Client: What surface of the target does this binder cover?

Consultant: A helical face of a BamD-like domain-containing outer membrane lipoprotein from Nitrospira, where nonpolar side chains lie among charged ones. The binder is a nanobody.

Client: Here are the sequences, each numbered sequentially, with no antibody numbering scheme.

Target: MKTARLVLCALCITVLFGCSDKAKELLETAAFEESQSNFPHALEIYQELARTYPESREGEIARARIADLKSRQ

Starting binder: ELQLVESGGGLVQAGGSLTVSCAASGFDFRNAFLGWSRQAPGKERELVAYILPKDITFYEDTVKGRFTISRDNAKNTLYLQMNSLKPEDTAMYYCARKRGPGAPYDYWGQGTQVTVSG

Predicted structure:
Amino acid sequence: MKTARLVLCALCITVLFGCSDKAKELLETAAFEESQSNFPHALEIYQELARTYPESREGEIARARIADLKSRQ
Amino acid sequence: ELQLVESGGGLVQAGGSLTVSCAASGFDFRNAFLGWSRQAPGKERELVAYILPKDITFYEDTVKGRFTISRDNAKNTLYLQMNSLKPEDTAMYYCARKRGPGAPYDYWGQGTQVTVSG
Repeated sequence: MKTARLVLCALCITVLFGCSDKAKELLETAAFEESQSNFPHALEIYQELARTYPESREGEIARARIADLKSRQ
Repeated sequence: ELQLVESGGGLVQAGGSLTVSCAASGFDFRNAFLGWSRQAPGKERELVAYILPKDITFYEDTVKGRFTISRDNAKNTLYLQMNSLKPEDTAMYYCARKRGPGAPYDYWGQGTQVTVSG
């Protein structure tokens, strides 16, 4: 029985908005931490962003920042 | 004194290029969250490009590939290079700033008019 069609649509809408907002928040926070030279913390946040939102534009950016930060170690 | 002063707007033929500038003062420009918004007559203001610390850039889909945001930290100047302009790009263009992660954009200048004919 497919009793969750409406719930599934609502979850998709909510998840999409929540994912976009959260991904942007993580990116802004990580970029700010990186700008303050807090590289270990910035790297942690970029890694969380890339793992949690791999298909997002923010996730794509995070992967690039991770690669750059690791190359400087 | 925090200031954002836009310039460089004008009349341009469709398909043409134009760069608008934003002279900034009164804050840590290098690490600022900055952006360009635009407002066409009868439309809501929309953020079309923005730049984060570490010069991470984002673009709205309608301008992606045509517009480039950048900044020159030596001149405290934010730029928007606009290529392949369309009549739909006609708007007042505003430079915008926010205080940090999660904050709203709450500072902007007077704007510079870009008009695309043809």

How are the mutants judged?

Consultant: Each is compared with the running best, initially the starting binder. All structures and outcomes are computed predictions, not laboratory measurements.

Client: What happens with valine in place of Lys98, in the binder's CDR3?

Consultant: Computed binding goes down sharply. Lys98 forms a salt bridge with target Glu28, which a short, uncharged valine cannot do. That loss is the likely cause, though the mutant has no reliable predicted placement.

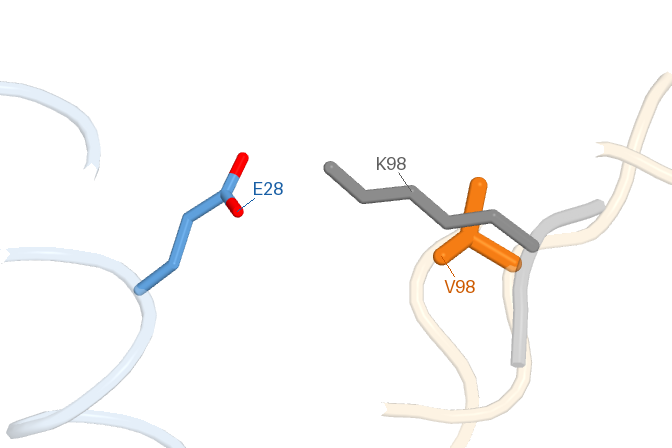
Valine in place of Lys98 near target Glu28, overlaid on the earlier pose, with the old side chain gray, the new one orange and target residues blue. Dashes in these pictures mark polar contacts in a single prediction; the text follows the consensus of the predictions, so the two can differ.

Client: And tryptophan in place of Phe33, in CDR1?

Consultant: Computed binding goes down. Phe33 rests against target Glu28 and Phe32, whereas the tryptophan's position is uncertain. The larger ring may be hard to accommodate in this version of the binder.

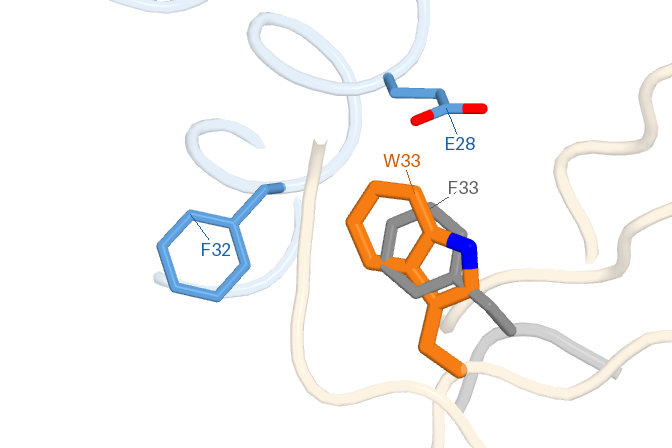
Tryptophan in place of Phe33, beside target Glu28 and Phe32.

Client: What about glutamine in place of Asn31 with histidine in place of Phe33?

Consultant: The pair sends computed binding far down, leaving no dependable pose. Asn31 only grazes target Ser35 and Gln36, so a more polar ring at 33 could be the greater problem, but the two effects cannot be separated.

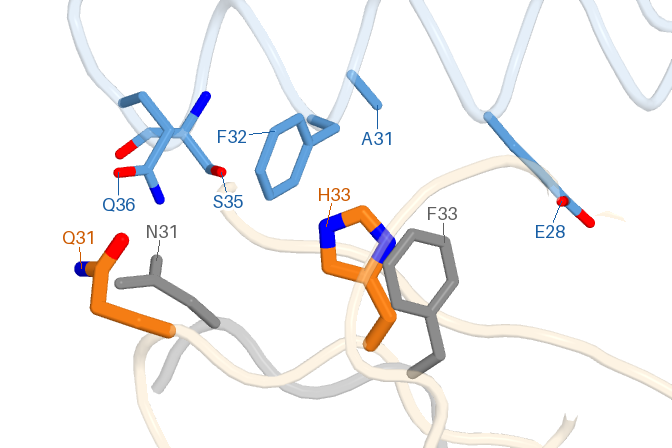
Glutamine in place of Asn31 and histidine in place of Phe33, near target Glu28, Phe32, Ser35 and Gln36.

Client: In CDR2, how does serine in place of Lys54 fare?

Consultant: Computed binding falls. The long lysine lies against target Glu34 and Ser35. Serine is probably too short to cover that patch, although the mutant's contacts cannot be assigned with confidence.

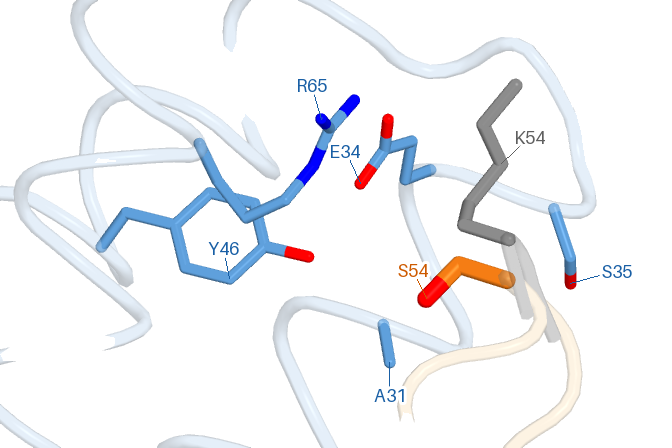
Serine in place of Lys54, near target Glu34 and Ser35.

Client: Valine in place of Ile56?

Consultant: That lowers computed binding, and the docking becomes uncertain. Ile56 touches target Leu27, Ile61 and Arg65. Valine keeps the branching but is one carbon smaller, so it may underfill this largely nonpolar spot.

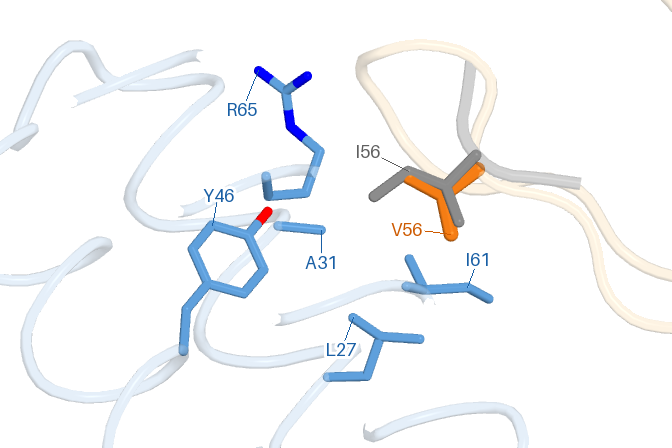
Valine in place of Ile56, near target Leu27, Ile61 and Arg65.

Client: Lysine in place of Leu52, plus glycine in place of Pro53?

Consultant: Computed binding goes down. Leu52 meets target Leu27 and Glu28, and Pro53 meets target Ala31 and Phe32. The mutant has no trustworthy pose; added charge, lost packing and a looser loop could each contribute.

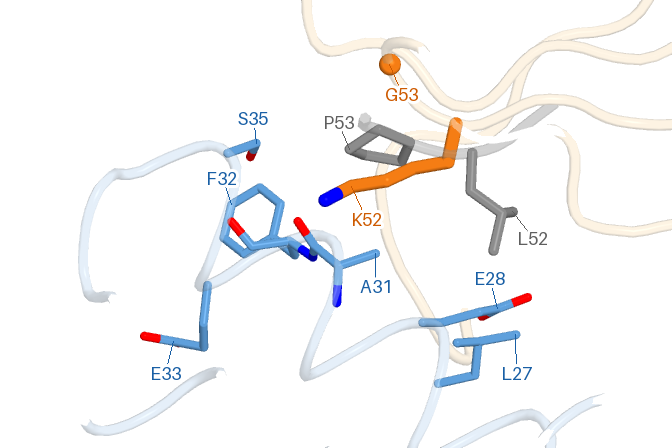
Lysine in place of Leu52 and glycine in place of Pro53, overlaid on the earlier pose near target Leu27, Glu28, Ala31 and Phe32.

Client: What does isoleucine in place of Leu52 do?

Consultant: Computed binding goes up greatly, and this mutant becomes the running best. Both isomers touch target Leu27 and Glu28. Meanwhile, binder Phe58 leaves target Leu27, Arg57 and Glu58 for Lys24. Branching nearer the backbone may reseat the loop, but the contacts alone do not explain so large a gain.

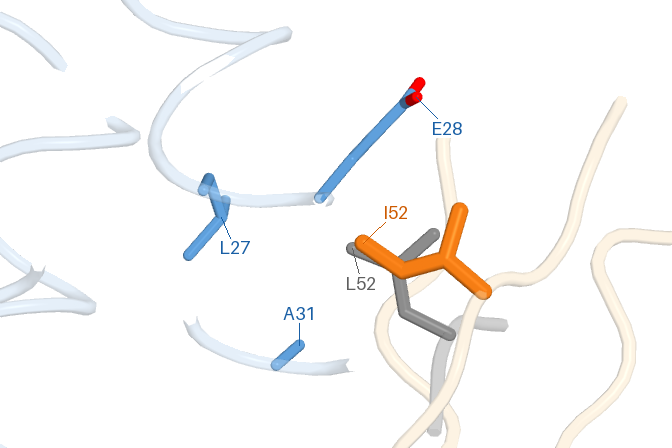
Isoleucine in place of Leu52, beside target Leu27, Glu28 and Ala31.

Client: With Ile52 kept, what about glutamine in place of Phe58?

Consultant: Computed binding drops. The ring's packing against target Lys24 gives way to a hydrogen bond with target Glu58, and binder Gly102 gains a backbone hydrogen bond to target Glu28. Those polar contacts apparently do not repay the loss of the ring.

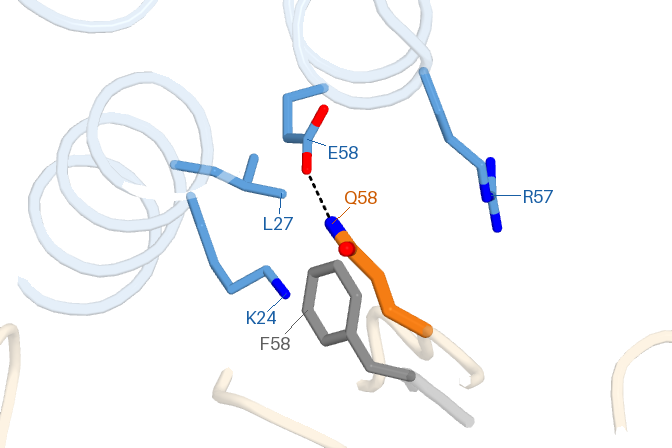
Glutamine in place of Phe58, near target Lys24 and Glu58.

Client: Glutamate in place of Ile52?

Consultant: Computed binding goes down steeply, with no convincing placement. Ile52 sits against target Leu27 and Glu28, so glutamate would presumably sacrifice nonpolar packing while bringing two negative charges together.

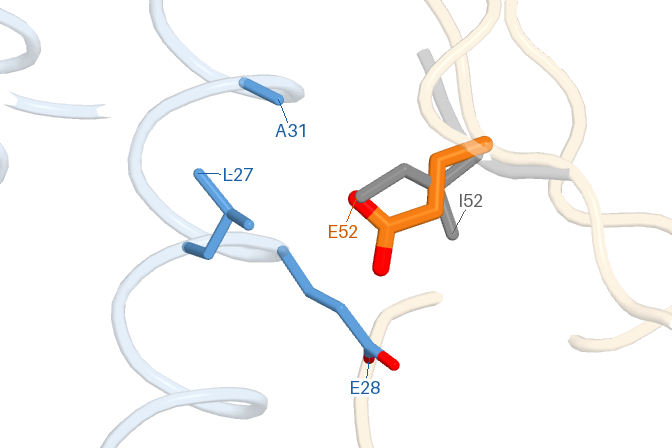
Glutamate in place of Ile52, overlaid on the earlier pose near target Leu27 and Glu28.

Client: Phenylalanine in place of Lys54?

Consultant: Computed binding goes up, so Phe54 joins Ile52 in the running best. The lysine touches target Ala31 and Glu34 but sits near the positive Arg65. Phenylalanine lies against all three and target Ser35, probably replacing repulsion with broader packing. Binder Ile52 does lose its contact with target Leu27.

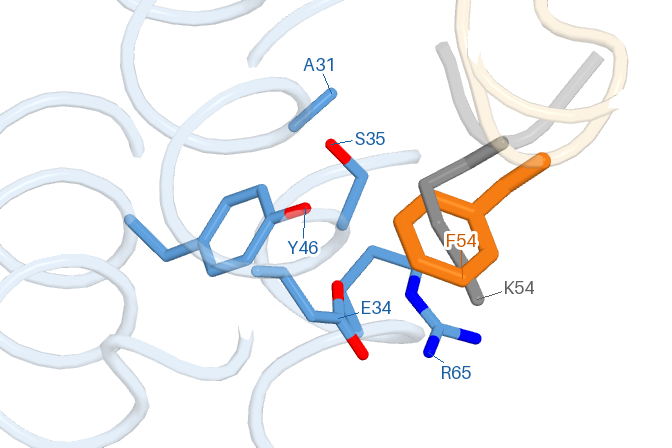
Phenylalanine in place of Lys54, among target Ala31, Glu34, Ser35 and Arg65.

Client: How about arginine in place of Pro101, in CDR3?

Consultant: It takes computed binding down. Proline nestles against target Glu28, Thr29 and Phe32, while arginine keeps only Thr29, and binder Pro53 loses target Ala31. The compact ring seems to fit better than a long, flexible chain.

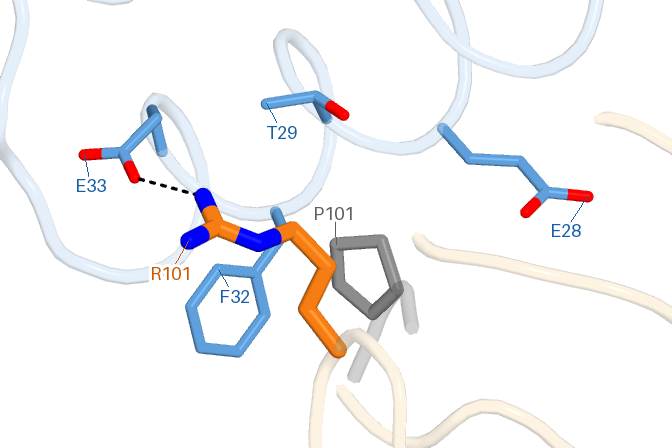
Arginine in place of Pro101, near target Glu28, Thr29 and Phe32.

Client: Glutamate in place of both Ile52 and Pro53?

Consultant: Computed binding falls a long way. Ile52 contacts target Glu28, and Pro53 contacts target Ala31 and Ser35; the mutant cannot be placed reliably. Two acids near target Glu28 and Glu34 would plausibly be repelled.

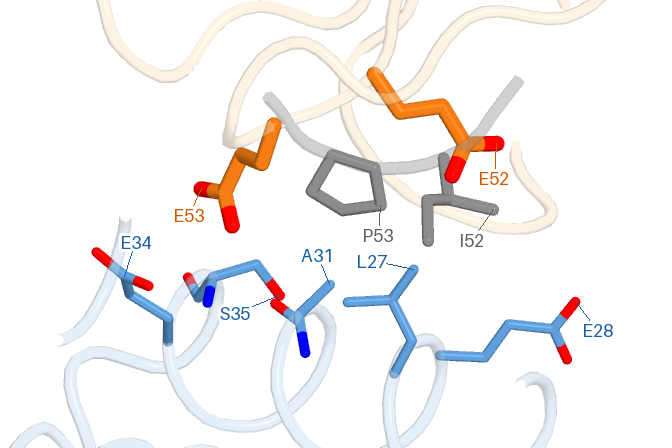
Glutamate in place of both Ile52 and Pro53, near target Glu28, Ala31, Glu34 and Ser35.

Client: Lysine in place of Phe54, together with valine in place of Arg99?

Consultant: Computed binding goes down. Lysine forms a salt bridge with target Glu34, but again sits near the like charge of Arg65. Arg99 only brushes target Phe32, and valine makes no steady contact. Binder Tyr50 also loses its hydrogen bond to target Glu28. This pair alone cannot show which mutation is responsible.

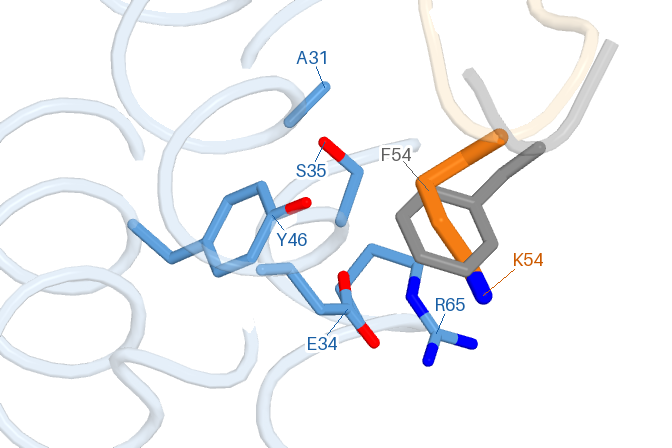
Lysine in place of Phe54, near target Glu34 and Arg65.

Client: Leucine in place of Ile56 and threonine in place of Gly100?

Consultant: Together they push computed binding far down. Leucine still touches target Leu27 and Ile61, and threonine presses against target Phe32, which glycine hardly reaches. These contacts do not explain the loss; altered loop shape is one possibility.

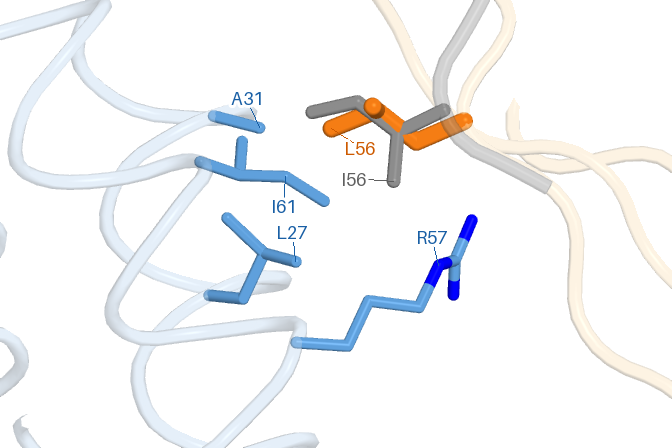
Leucine in place of Ile56, near target Leu27 and Ile61.

Client: Isoleucine in place of Pro53 with lysine in place of Phe54?

Consultant: There is a large drop in computed binding. Isoleucine keeps proline's contacts with target Ala31 and Ser35 and adds Glu34. However, lysine loses most of the ring's packing and lies near positive target Arg65 and Arg72, while binder Ile52 leaves target Glu28. Repulsion and a less constrained loop may both matter.

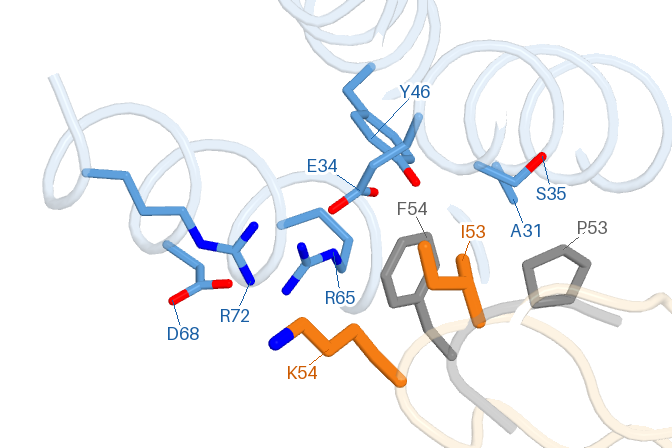
Isoleucine in place of Pro53 and lysine in place of Phe54, near target Ala31, Glu34, Ser35, Arg65 and Arg72.

Client: And valine in place of Arg99 by itself?

Consultant: Computed binding is essentially unchanged, and the running best keeps Arg99. Either side chain merely skims target Phe32. This points to Lys54 as the cause of the drop when those mutations are paired.

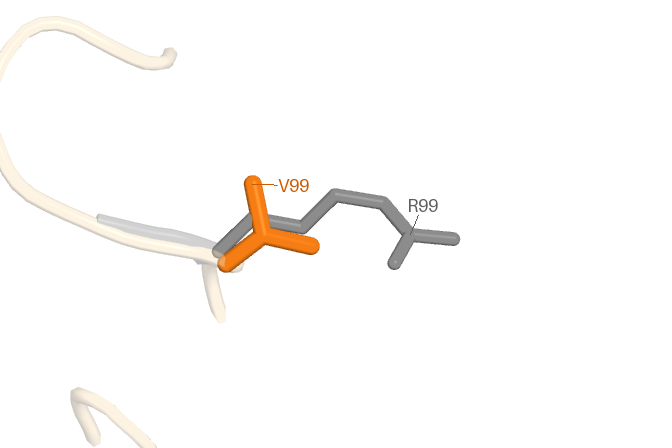
Valine in place of Arg99, with no target residue close enough to be drawn.

Client: What about tryptophan in place of Phe33 with arginine in place of Lys98?

Consultant: Computed binding goes up, and both enter the running best. Tryptophan retains the contacts with target Glu28 and Phe32. Lys98 scarcely reaches Glu28 by this stage, whereas arginine forms a salt bridge with it. Binder Pro53 and Pro101 lose target Ala31 and Thr29, respectively. Since tryptophan alone fares worse in the starting binder, its effect may depend on its surroundings; neither mutation can take sole credit.

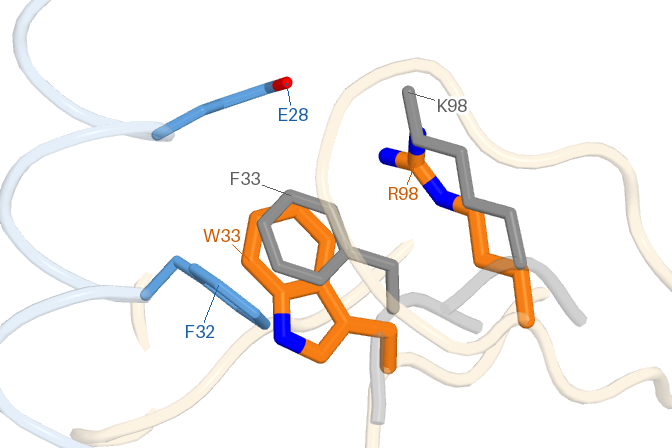
Tryptophan in place of Phe33 and arginine in place of Lys98, beside target Glu28 and Phe32.

Client: Leucine in place of Ile56, on its own?

Consultant: Computed binding goes down. Target Leu27 and Ile61 stay in contact, and binder Phe58 gains Leu27, but binder Asn31 and Phe54 lose target Ser35 and Arg65, respectively. Leucine's different branching may nudge the rest of the interface.

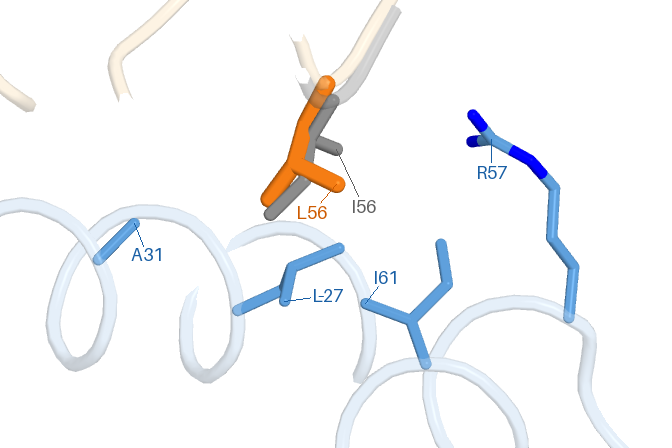
Leucine in place of Ile56, among target Leu27, Ala31, Arg57 and Ile61.

Client: Aspartate in place of Trp33?

Consultant: Computed binding declines sharply. Tryptophan covers target Glu28 and Phe32, while aspartate holds no lasting contact. It removes the aromatic surface and is probably repelled by Glu28.

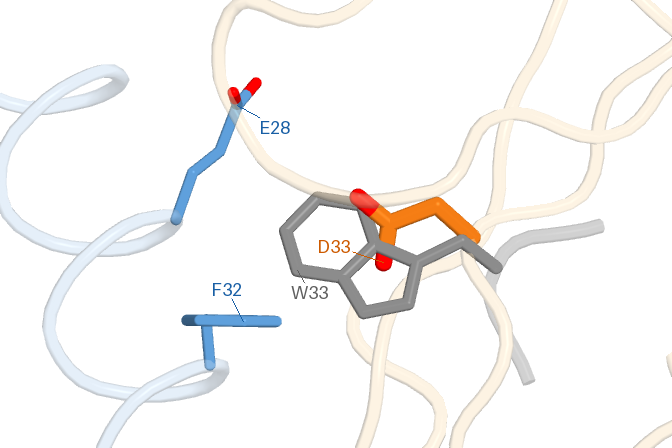
Aspartate in place of Trp33, near target Glu28 and Phe32.

Client: Which design ranks highest overall?

Consultant: The one carrying Trp33, Ile52, Phe54 and Arg98. Its computed binding is far above the starting binder's, and its interface is predicted with confidence.

Its sequence: ELQLVESGGGLVQAGGSLTVSCAASGFDFRNAWLGWSRQAPGKERELVAYIIPFDITFYEDTVKGRFTISRDNAKNTLYLQMNSLKPEDTAMYYCARRRGPGAPYDYWGQGTQVTVSG

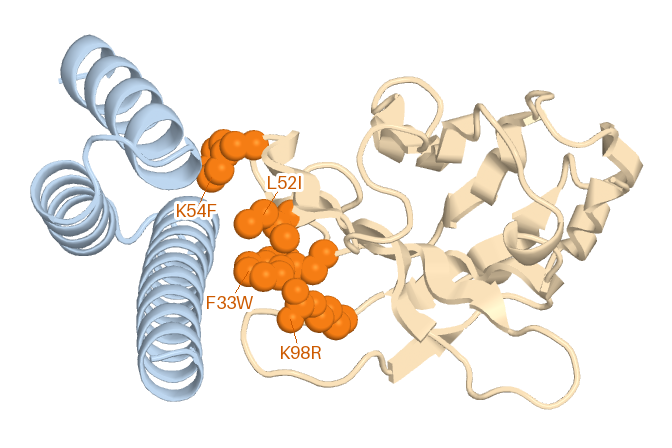
The whole final complex, with the target pale blue, the binder pale orange and side chains that differ from the start as orange spheres.

Client: So what does this target want from a binder?

Consultant: The predictions favor nonpolar packing along its helices, with polar partners for target Glu28. That glutamate takes a salt bridge from binder Arg98 and a hydrogen bond from Tyr50, while binder Trp33, Ile52 and Pro101 surround it. The aromatic ring at 33, favored as tryptophan when paired with Arg98, and the compact proline at 101 also cover target Phe32.

In CDR2, they favor isoleucine over leucine at both 52 and 56, the latter facing target Leu27 and Ile61. Phenylalanine suits 54, between target Glu34 and Arg65, and 58, against target Lys24. Binder Pro53 is retained, though never varied alone, and position 99 tolerates valine.

They disfavor acids at binder positions 33 and 52, removing the positive charge at 98, lysine or serine at 54, a smaller side chain at 56, and trading the ring at 58 for a hydrogen bond.